# Designing a minibinder against a universal stress protein

An exposed β-strand edge offers backbone hydrogen bonds, but a partner must also suit the side chains around it. On the universal stress protein from *Halomicroarcula*, such a strand lay between a partly charged helix and a greasy stretch of loop and helix. All structures and binding outcomes here were computed by a model, not measured.

Target sequence: MYSILLAVDDDRETADHLVDAVGRLIDAVDRCEITLVHVFRNAQISQRVSIHQLASGYDDEAFDHQIPVSVQETAEALEASSATVELEFASGEPSSEITRIARARDVDNIHIGGKNTSPAGKAIFGSVTQSVIFGTDVPVTVCGKSK

Starting binder sequence: SLYEGLPDGQYVITFDKSRPLESARGALRVAKRQNFSPEDFANLRAVPLRAYSREEYEEAFREVFN

In silico complex, binder last:
């Protein structure tokens, strides 16, 4: 059993890069368990939702409309895989919540998005990603794209 | 290996505090393949130094980037 935390924000391109990388990991291991995490920064939403509950329409229409398309698309792509997937929504500071959940689930690796690099000079580590790397002894895998 | 054949421009870098030399080598291979900008490269070096043992990570960077 190989267990990962997959941190997905609201950027669809970043989520696509994560899915590509995680898909290769799923194919390389015998059994993979994925905790798909999204952290709402300013919302008062903190729920643990199974991928089954998301797929069947969660019982709060307002909550369903707040779920980023990136998260929904990622969950759908992973549902088609051989991995066992659970969604966990949290609210607060993303790096702290990601680190807390990674510890609670005893994951083997954290997968998180990088910035798309460009001549305009954005760093490959956003502030959330840097804080996750600093805040945990769990290996952190950064997935992104250079332009 | 595992990430061979990813779409052009996509990268994967793993940071593991228990394996600072392997982490630095992995980051270097990605930076060379992706032709990272000087700013991206400086960030790639500086962030792990704050998280890892400075001496071990600096040694790994010297070994790989000499």
């Amino acid at each position: 059993m190989y267990s990962i935390l997959l941190a997905v924000d609201d950027d669809r391109e970043t989520a696509d890069h994560l899915v590509d990388a995680v898909g290769r990991l799923i194919d390389a291991v015998d059994r993979c368990e994925i905790t798909l995490v999204h952290v709402f920064r300013n919302a008062q939403i903190s729920q643990r939702v199974s991928i089954h509950q998301l797929a069947s329409g969660y019982d709060d229409e307002a909550f369903d409309h707040q779920i980023p398309v990136s998260v929904q698309e990622t969950a759908e792509a992973l549902e088609a895989s051989s991995a066992t997937v659970e969604l966990e929504f949290a609210s607060g500071e993303p790096s702290s919540e990601i680190t807390r959940i990674a510890r609670a689930r005893d994951v083997d690796n954290i997968h998180i998005g990088g910035k798309n690099t460009s001549p305009a000079g954005k760093a490959i580590f956003g502030s959330v990603t840097q804080s996750v790397i600093f805040g945990t002894d769990v290996p952190v895998t950064v997935c992104g794209k250079s332009k | 290996s595992l990430y061979e054949g990813l779409p052009d421009g996509q990268y994967v870098i793993t940071f593991d505090k228990s394996r600072p030399l392997e982490s630095a080598r992995g980051a270097l291979r990605v930076a060379k393949r992706q032709n990272f900008s000087p700013e991206d490269f400086a960030n790639l070096r500086a962030v792990p130094l704050r998280a890892y043992s400075r001496e071990e990570y600096e040694e790994a960077f010297r070994e790989v980037f000499n």

The 66-residue binder paired its first strand with target residues Val140 to Gly144. Its N-terminal loop lay against the target helix bearing Arg24, and its second helix covered the target's Ile124, Phe125 and Phe134. Each candidate was made from the running best and compared with it.

## Candidate 1: D8R/K17R

In the binder's loops, Asp8 grazed target Lys145, and Lys17 hydrogen-bonded to the backbone of target Ile133, Phe134 and Thr136. The modelled interface deteriorated. Arg8 still grazed Lys145, while Arg17 kept only the Phe134 bond and formed a salt bridge with target Asp137. Lysine's compact ammonium group may suit this helix end better, although neither substitution was tested alone.

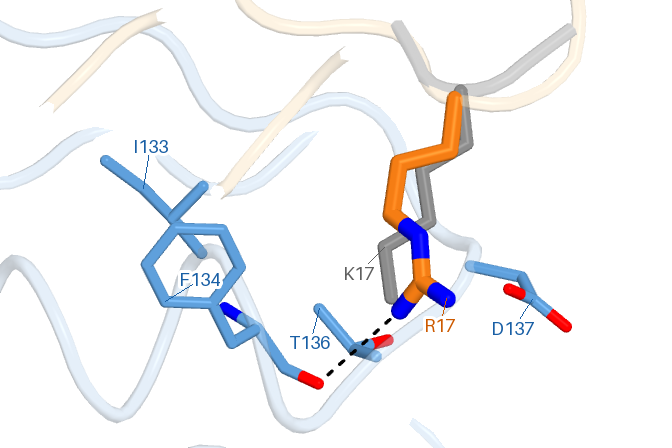
K17R near target Ile133, Phe134, Thr136 and Asp137, with the old side chain gray, the new one orange and target residues blue. Here and below, any dashes link polar atoms that lie close in one sampled model; some don't hold up in repeat predictions, and the text doesn't count them.

## Candidate 2: V12L

Val12, on the binder's pairing strand, rested against target Cys143. The calculation disfavored leucine. It additionally reached target Ala21 and Thr141, but the binder's Leu2, Tyr3 and Leu6 lost contacts with the target helix, suggesting that the extra bulk displaced the N-terminal loop.

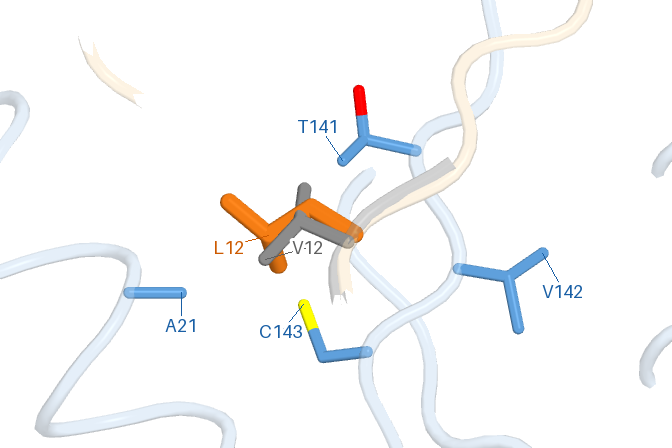
V12L beside target Ala21, Thr141, Val142 and Cys143.

## Candidate 3: P7I/S37K/D40E

The binder's loop residue Pro7 brushed target Asp20, Ser37 had no lasting partner, and Asp40, in the second helix, met target Thr117 and Ile124. This candidate was far inferior by the score. Ile7 reached target Arg24, Lys37 found no partner, and Glu40 only skimmed target Gly121 and Lys122. Binder Leu2 and Leu6 lost contacts, perhaps because proline had braced their loop.

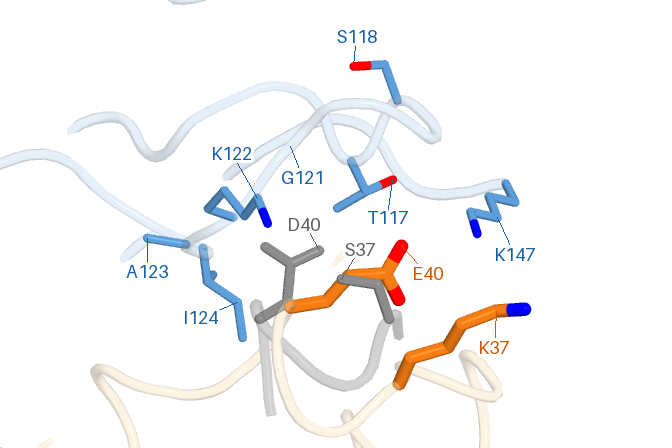
D40E and S37K, with target Thr117, Gly121, Lys122 and Ile124 among the residues drawn.

## Candidate 4: P7K/Q10R

Binder Pro7 lay lightly against target Asp20, while strand residue Gln10 hydrogen-bonded to that aspartate and touched target His17 and Lys145. The modelled interface deteriorated sharply. Arg10 formed salt bridges with target Asp16 and Asp20, but Lys7 made no stable contact and the N-terminal loop again lost packing. The new charge pairs apparently could not compensate.

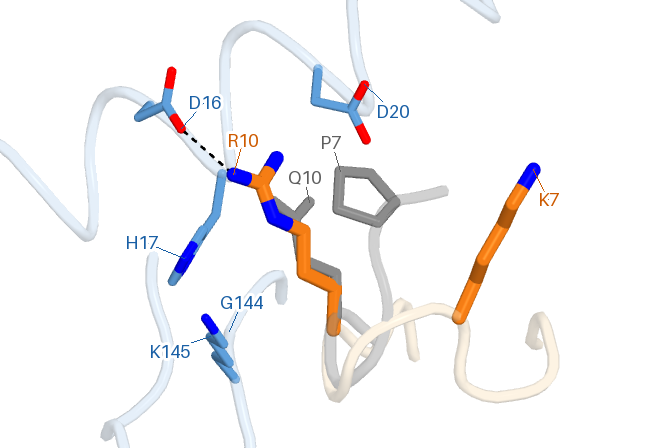
Q10R and P7K near target Asp16, His17, Asp20 and Lys145.

## Candidate 5: V12L/I13Q

On the binder strand, Val12 touched target Cys143, and Ile13 paired through its backbone with target Val142. The calculation strongly disfavored the combination. No reliable binding arrangement emerged, so its contacts could not be interpreted.

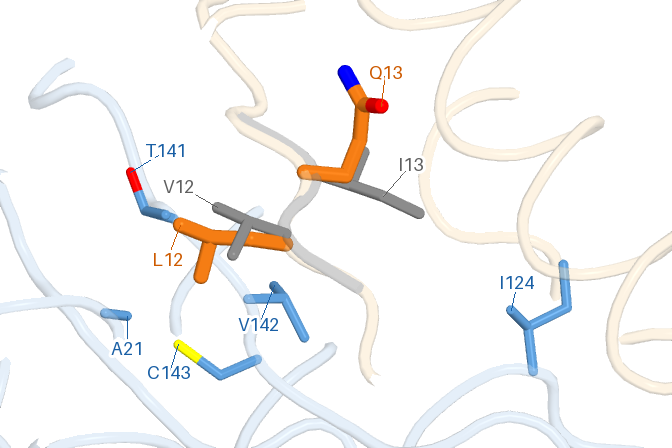
V12L and I13Q with target Ala21, Ile124 and Thr141 to Cys143.

## Candidate 6: D40A

The binder's helical Asp40 lay against target Thr117 and Ile124. With alanine, the modelled interface was essentially unchanged, and the starting design remained the running best. Ala40 still touched Ile124, suggesting that the carboxylate contributed little.

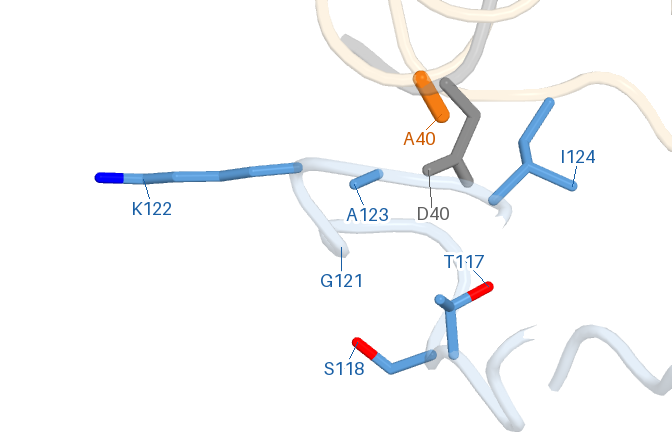
D40A near target Thr117 and Ile124.

## Candidate 7: V12A/N43Q/E59R

Binder Val12 contacted target Cys143, Asn43 in the second helix contacted target Ala123, and Glu59 in the third helix had no steady partner. The modelled interface improved, and all three substitutions entered the running best. Ala12 only skimmed the target, Gln43 reached target Phe125, and Arg59 remained unengaged. Binder Tyr3 gained a hydrogen bond to target His111. A smaller residue 12 may have let the loop settle, though no substitution could be credited individually.

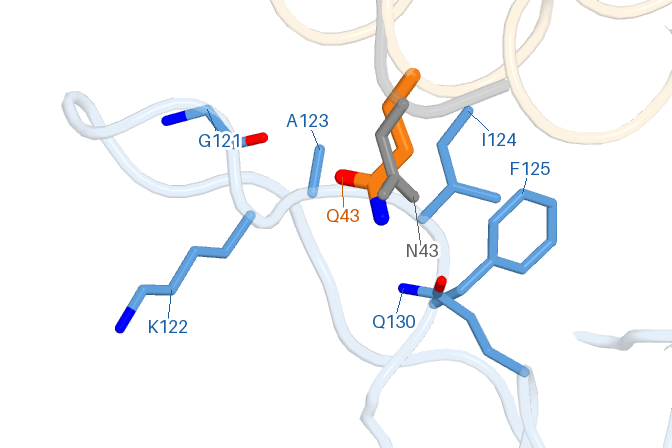
N43Q beside target Ala123, Ile124 and Phe125.

## Candidate 8: D8P

Binder Asp8, in the loop before the strand, made only glancing contact with target Lys145. Proline was far inferior by the score, and the model could not place the binder with confidence. Its ring restricts the backbone and may have prevented the required turn.

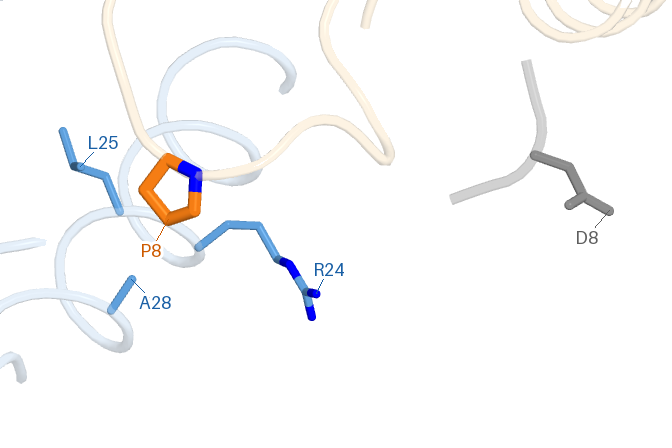
D8P laid onto the earlier design's pose, with target Arg24, Leu25 and Ala28.

## Candidate 9: I13Q

Binder Ile13 engaged target Val142 through backbone hydrogen bonding. The calculation disfavored glutamine by a wide margin. The pairing survived, and although binder Val47 lost target Phe125, the contacts did not readily explain so large a decline. Isoleucine's branched, nonpolar side chain may support the binder's own strand and core.

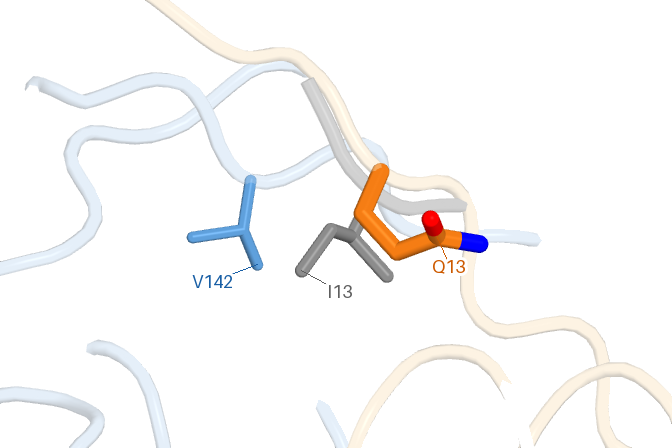
I13Q opposite target Val142.

## Candidate 10: Y11S/I13L

Binder Tyr11 paired with target Gly144 and lay over it and Lys145, while Ile13 paired with target Val142. The modelled interface deteriorated greatly, leaving no trustworthy pose. Both replacements favor strands less than the original residues, and serine also removed an aromatic surface, so either could have been responsible.

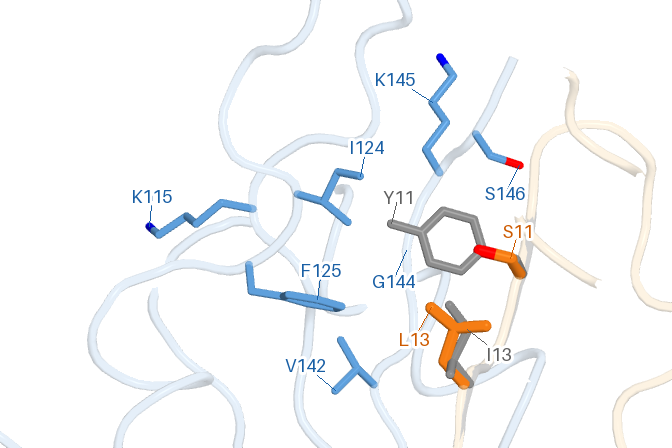
Y11S and I13L near target Val142, Gly144 and Lys145.

## Candidate 11: A12Q/L44M/V47N

Binder Ala12 lightly touched target Ala21 and Thr141 to Cys143. In the second helix, Leu44 covered target Ile124 and Phe125, and Val47 covered Phe125 and Phe134. By the score, this candidate was much inferior. Gln12 filled more space while the N-terminal loop lost contacts, as with leucine earlier. Met44 kept only Ile124, and Asn47 left the aromatic rings to hydrogen-bond with target Gln130. Crowding and lost hydrophobic packing were both plausible causes.

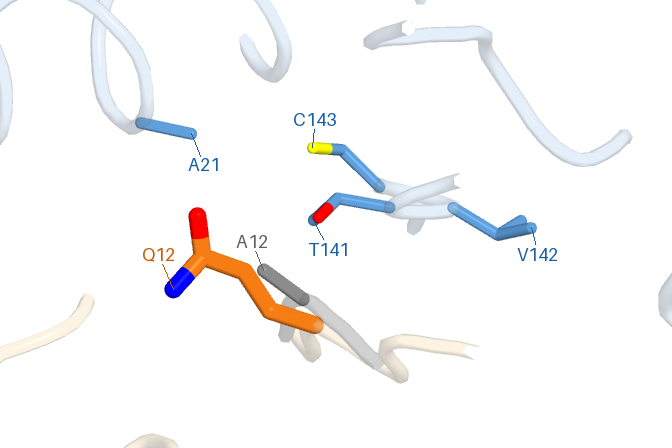
A12Q beside target Ala21, Thr141, Val142 and Cys143.

## Candidate 12: Y3D/L6F

In the binder's N-terminal loop, Tyr3 lay against target Ala21, Arg24 and Thr141 and hydrogen-bonded to His111, while Leu6 touched target Asp20. The calculation disfavored the pair. Phe6 spread onto Ala21 and Arg24, but Asp3 held no contact and binder Leu2 slipped off Arg24. A short carboxylate probably could not replace tyrosine's ring and hydroxyl.

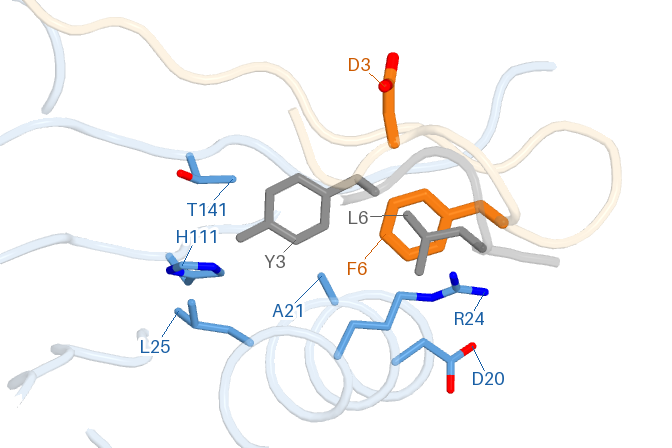
L6F and Y3D near target Asp20, Ala21, Arg24, His111 and Thr141.

## Candidate 13: E56A

Glu56, in the binder's third helix, had no persistent contact with the target. Alanine proved superior by the score and joined the running best. It made no contact either, so the interface offered no explanation. Alanine's preference for helices may have helped the binder's fold.

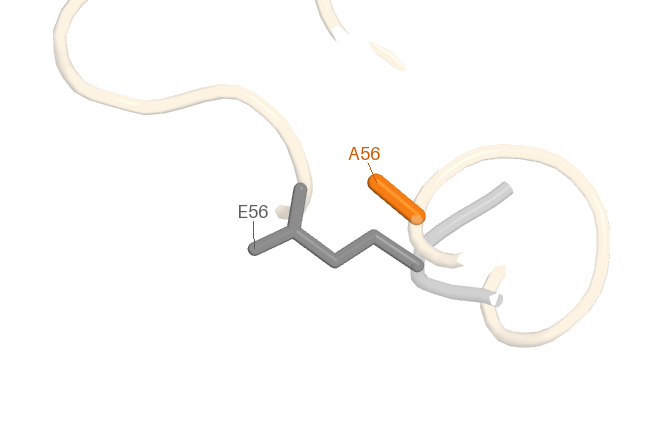
E56A, with no target residue close enough to be drawn.

## Candidate 14: L6Y

The binder's loop residue Leu6 now rested on target Asp20 and Ala21. The modelled interface deteriorated with tyrosine. Tyr6 contacted Ala21 and Arg24, while binder Leu2 lost its backbone hydrogen bond to target Arg24 and its packing against Arg24 and Leu25. Like phenylalanine, the ring seemed to compete with Leu2.

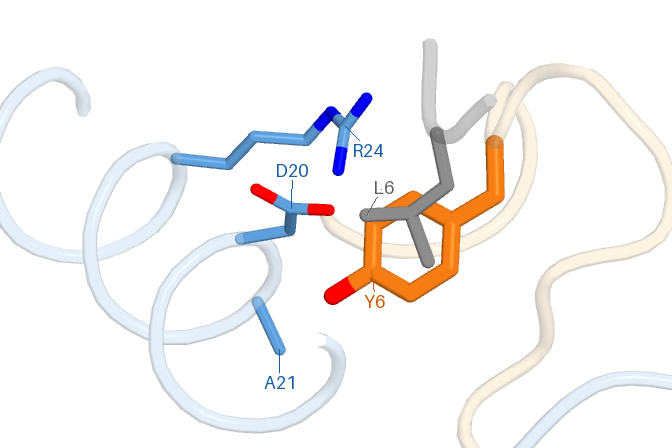
L6Y beside target Asp20, Ala21 and Arg24.

## Candidate 15: T14V/Q34T/Q43M

The binder's strand residue Thr14 hydrogen-bonded to target Thr141, and Gln34, in the first helix, to target Ser146. Binder Gln43 touched target Ala123 and Phe125 and bonded to the backbone of Ile124 and Phe125. The candidate was inferior by the score. Val14 still packed against Thr141, while Thr34 and Met43 only grazed the target. All these hydrogen bonds disappeared, a likely cost that could not be apportioned.

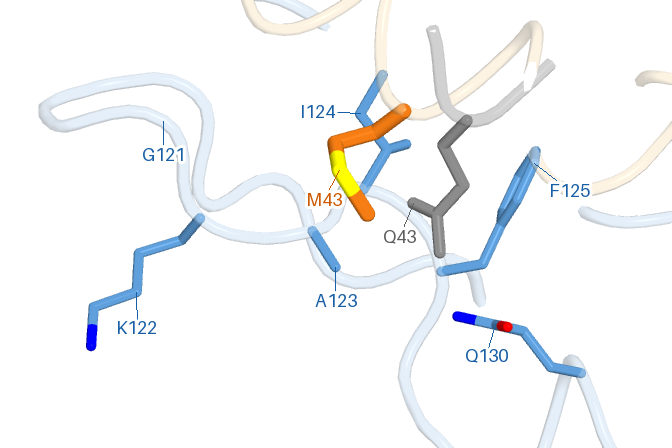
Q43M near target Gly121 to Phe125.

## Candidate 16: L6E

Binder Leu6 lay on target Asp20 and Ala21. The calculation disfavored glutamate, which found no stable partner, and binder Leu2 again lost target Arg24 and Leu25. Repulsion from Asp20 may have contributed, but the aromatic results suggested that the loop also depended on leucine's shape.

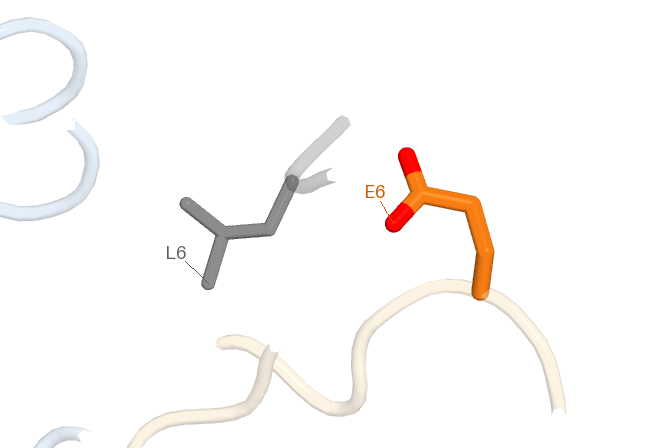
L6E, with the old binder laid onto the new pose and no target residue close enough to be drawn.

## Candidate 17: P48L/A51V

In the binder's second helix, Pro48 had no steady target contact and Ala51 touched target Phe134. The modelled interface improved greatly, and both substitutions were kept. Leu48 remained unengaged, and Val51 still met Phe134. Removing proline may have regularized the helix, and valine may have covered the ring better, but the contacts changed too little to decide.

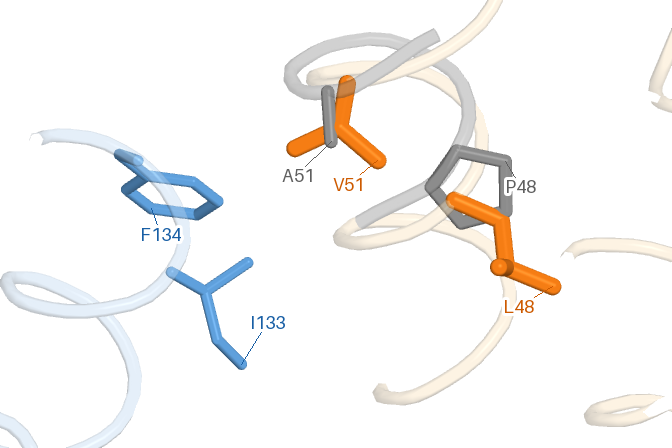
A51V and P48L near target Ile133 and Phe134.

## What this target wants

The overall best was candidate 17, carrying V12A/N43Q/P48L/A51V/E56A/E59R. Its interface was confidently predicted and far superior to the starting design's by the score.

Final binder sequence: SLYEGLPDGQYAITFDKSRPLESARGALRVAKRQNFSPEDFAQLRAVLLRVYSREAYERAFREVFN

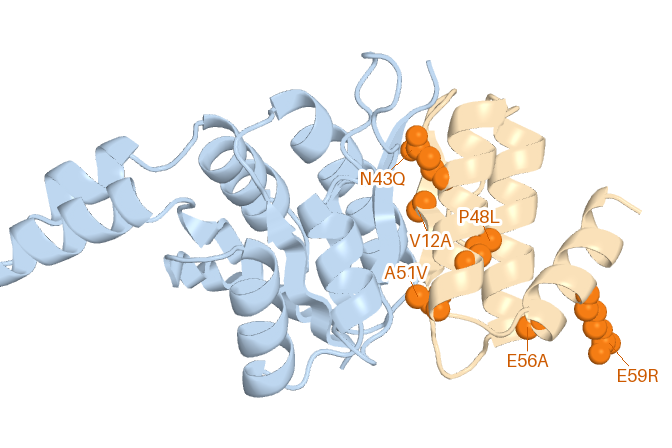
The final complex, with the target pale blue, the binder pale orange and side chains that differ from the start as orange spheres.

The predictions favored a binder strand paired with target Val140 to Gly144, carrying Tyr11, a small residue at 12, Ile13 and Phe15. Against the target's Arg24 helix, they favored keeping the binder's Leu2, Tyr3, Leu6 and Pro7. Over the target's Ile124, Phe125 and Phe134, they favored nonpolar binder side chains such as Leu44, Val47 and Val51. Hydrogen bonds came from the binder's Gln10, Thr14, Lys17, Gln34 and Gln43, although several of these preferences rested on combined substitutions. Away from the target, the helix-friendly Ala56 and, together with Val51, Leu48 were favored.

The calculations argued against bulk at binder position 12, aromatic or acidic residues at 6, proline at 8, glutamine at 13, and new salt bridges gained at the expense of existing packing or hydrogen bonds to the target's backbone.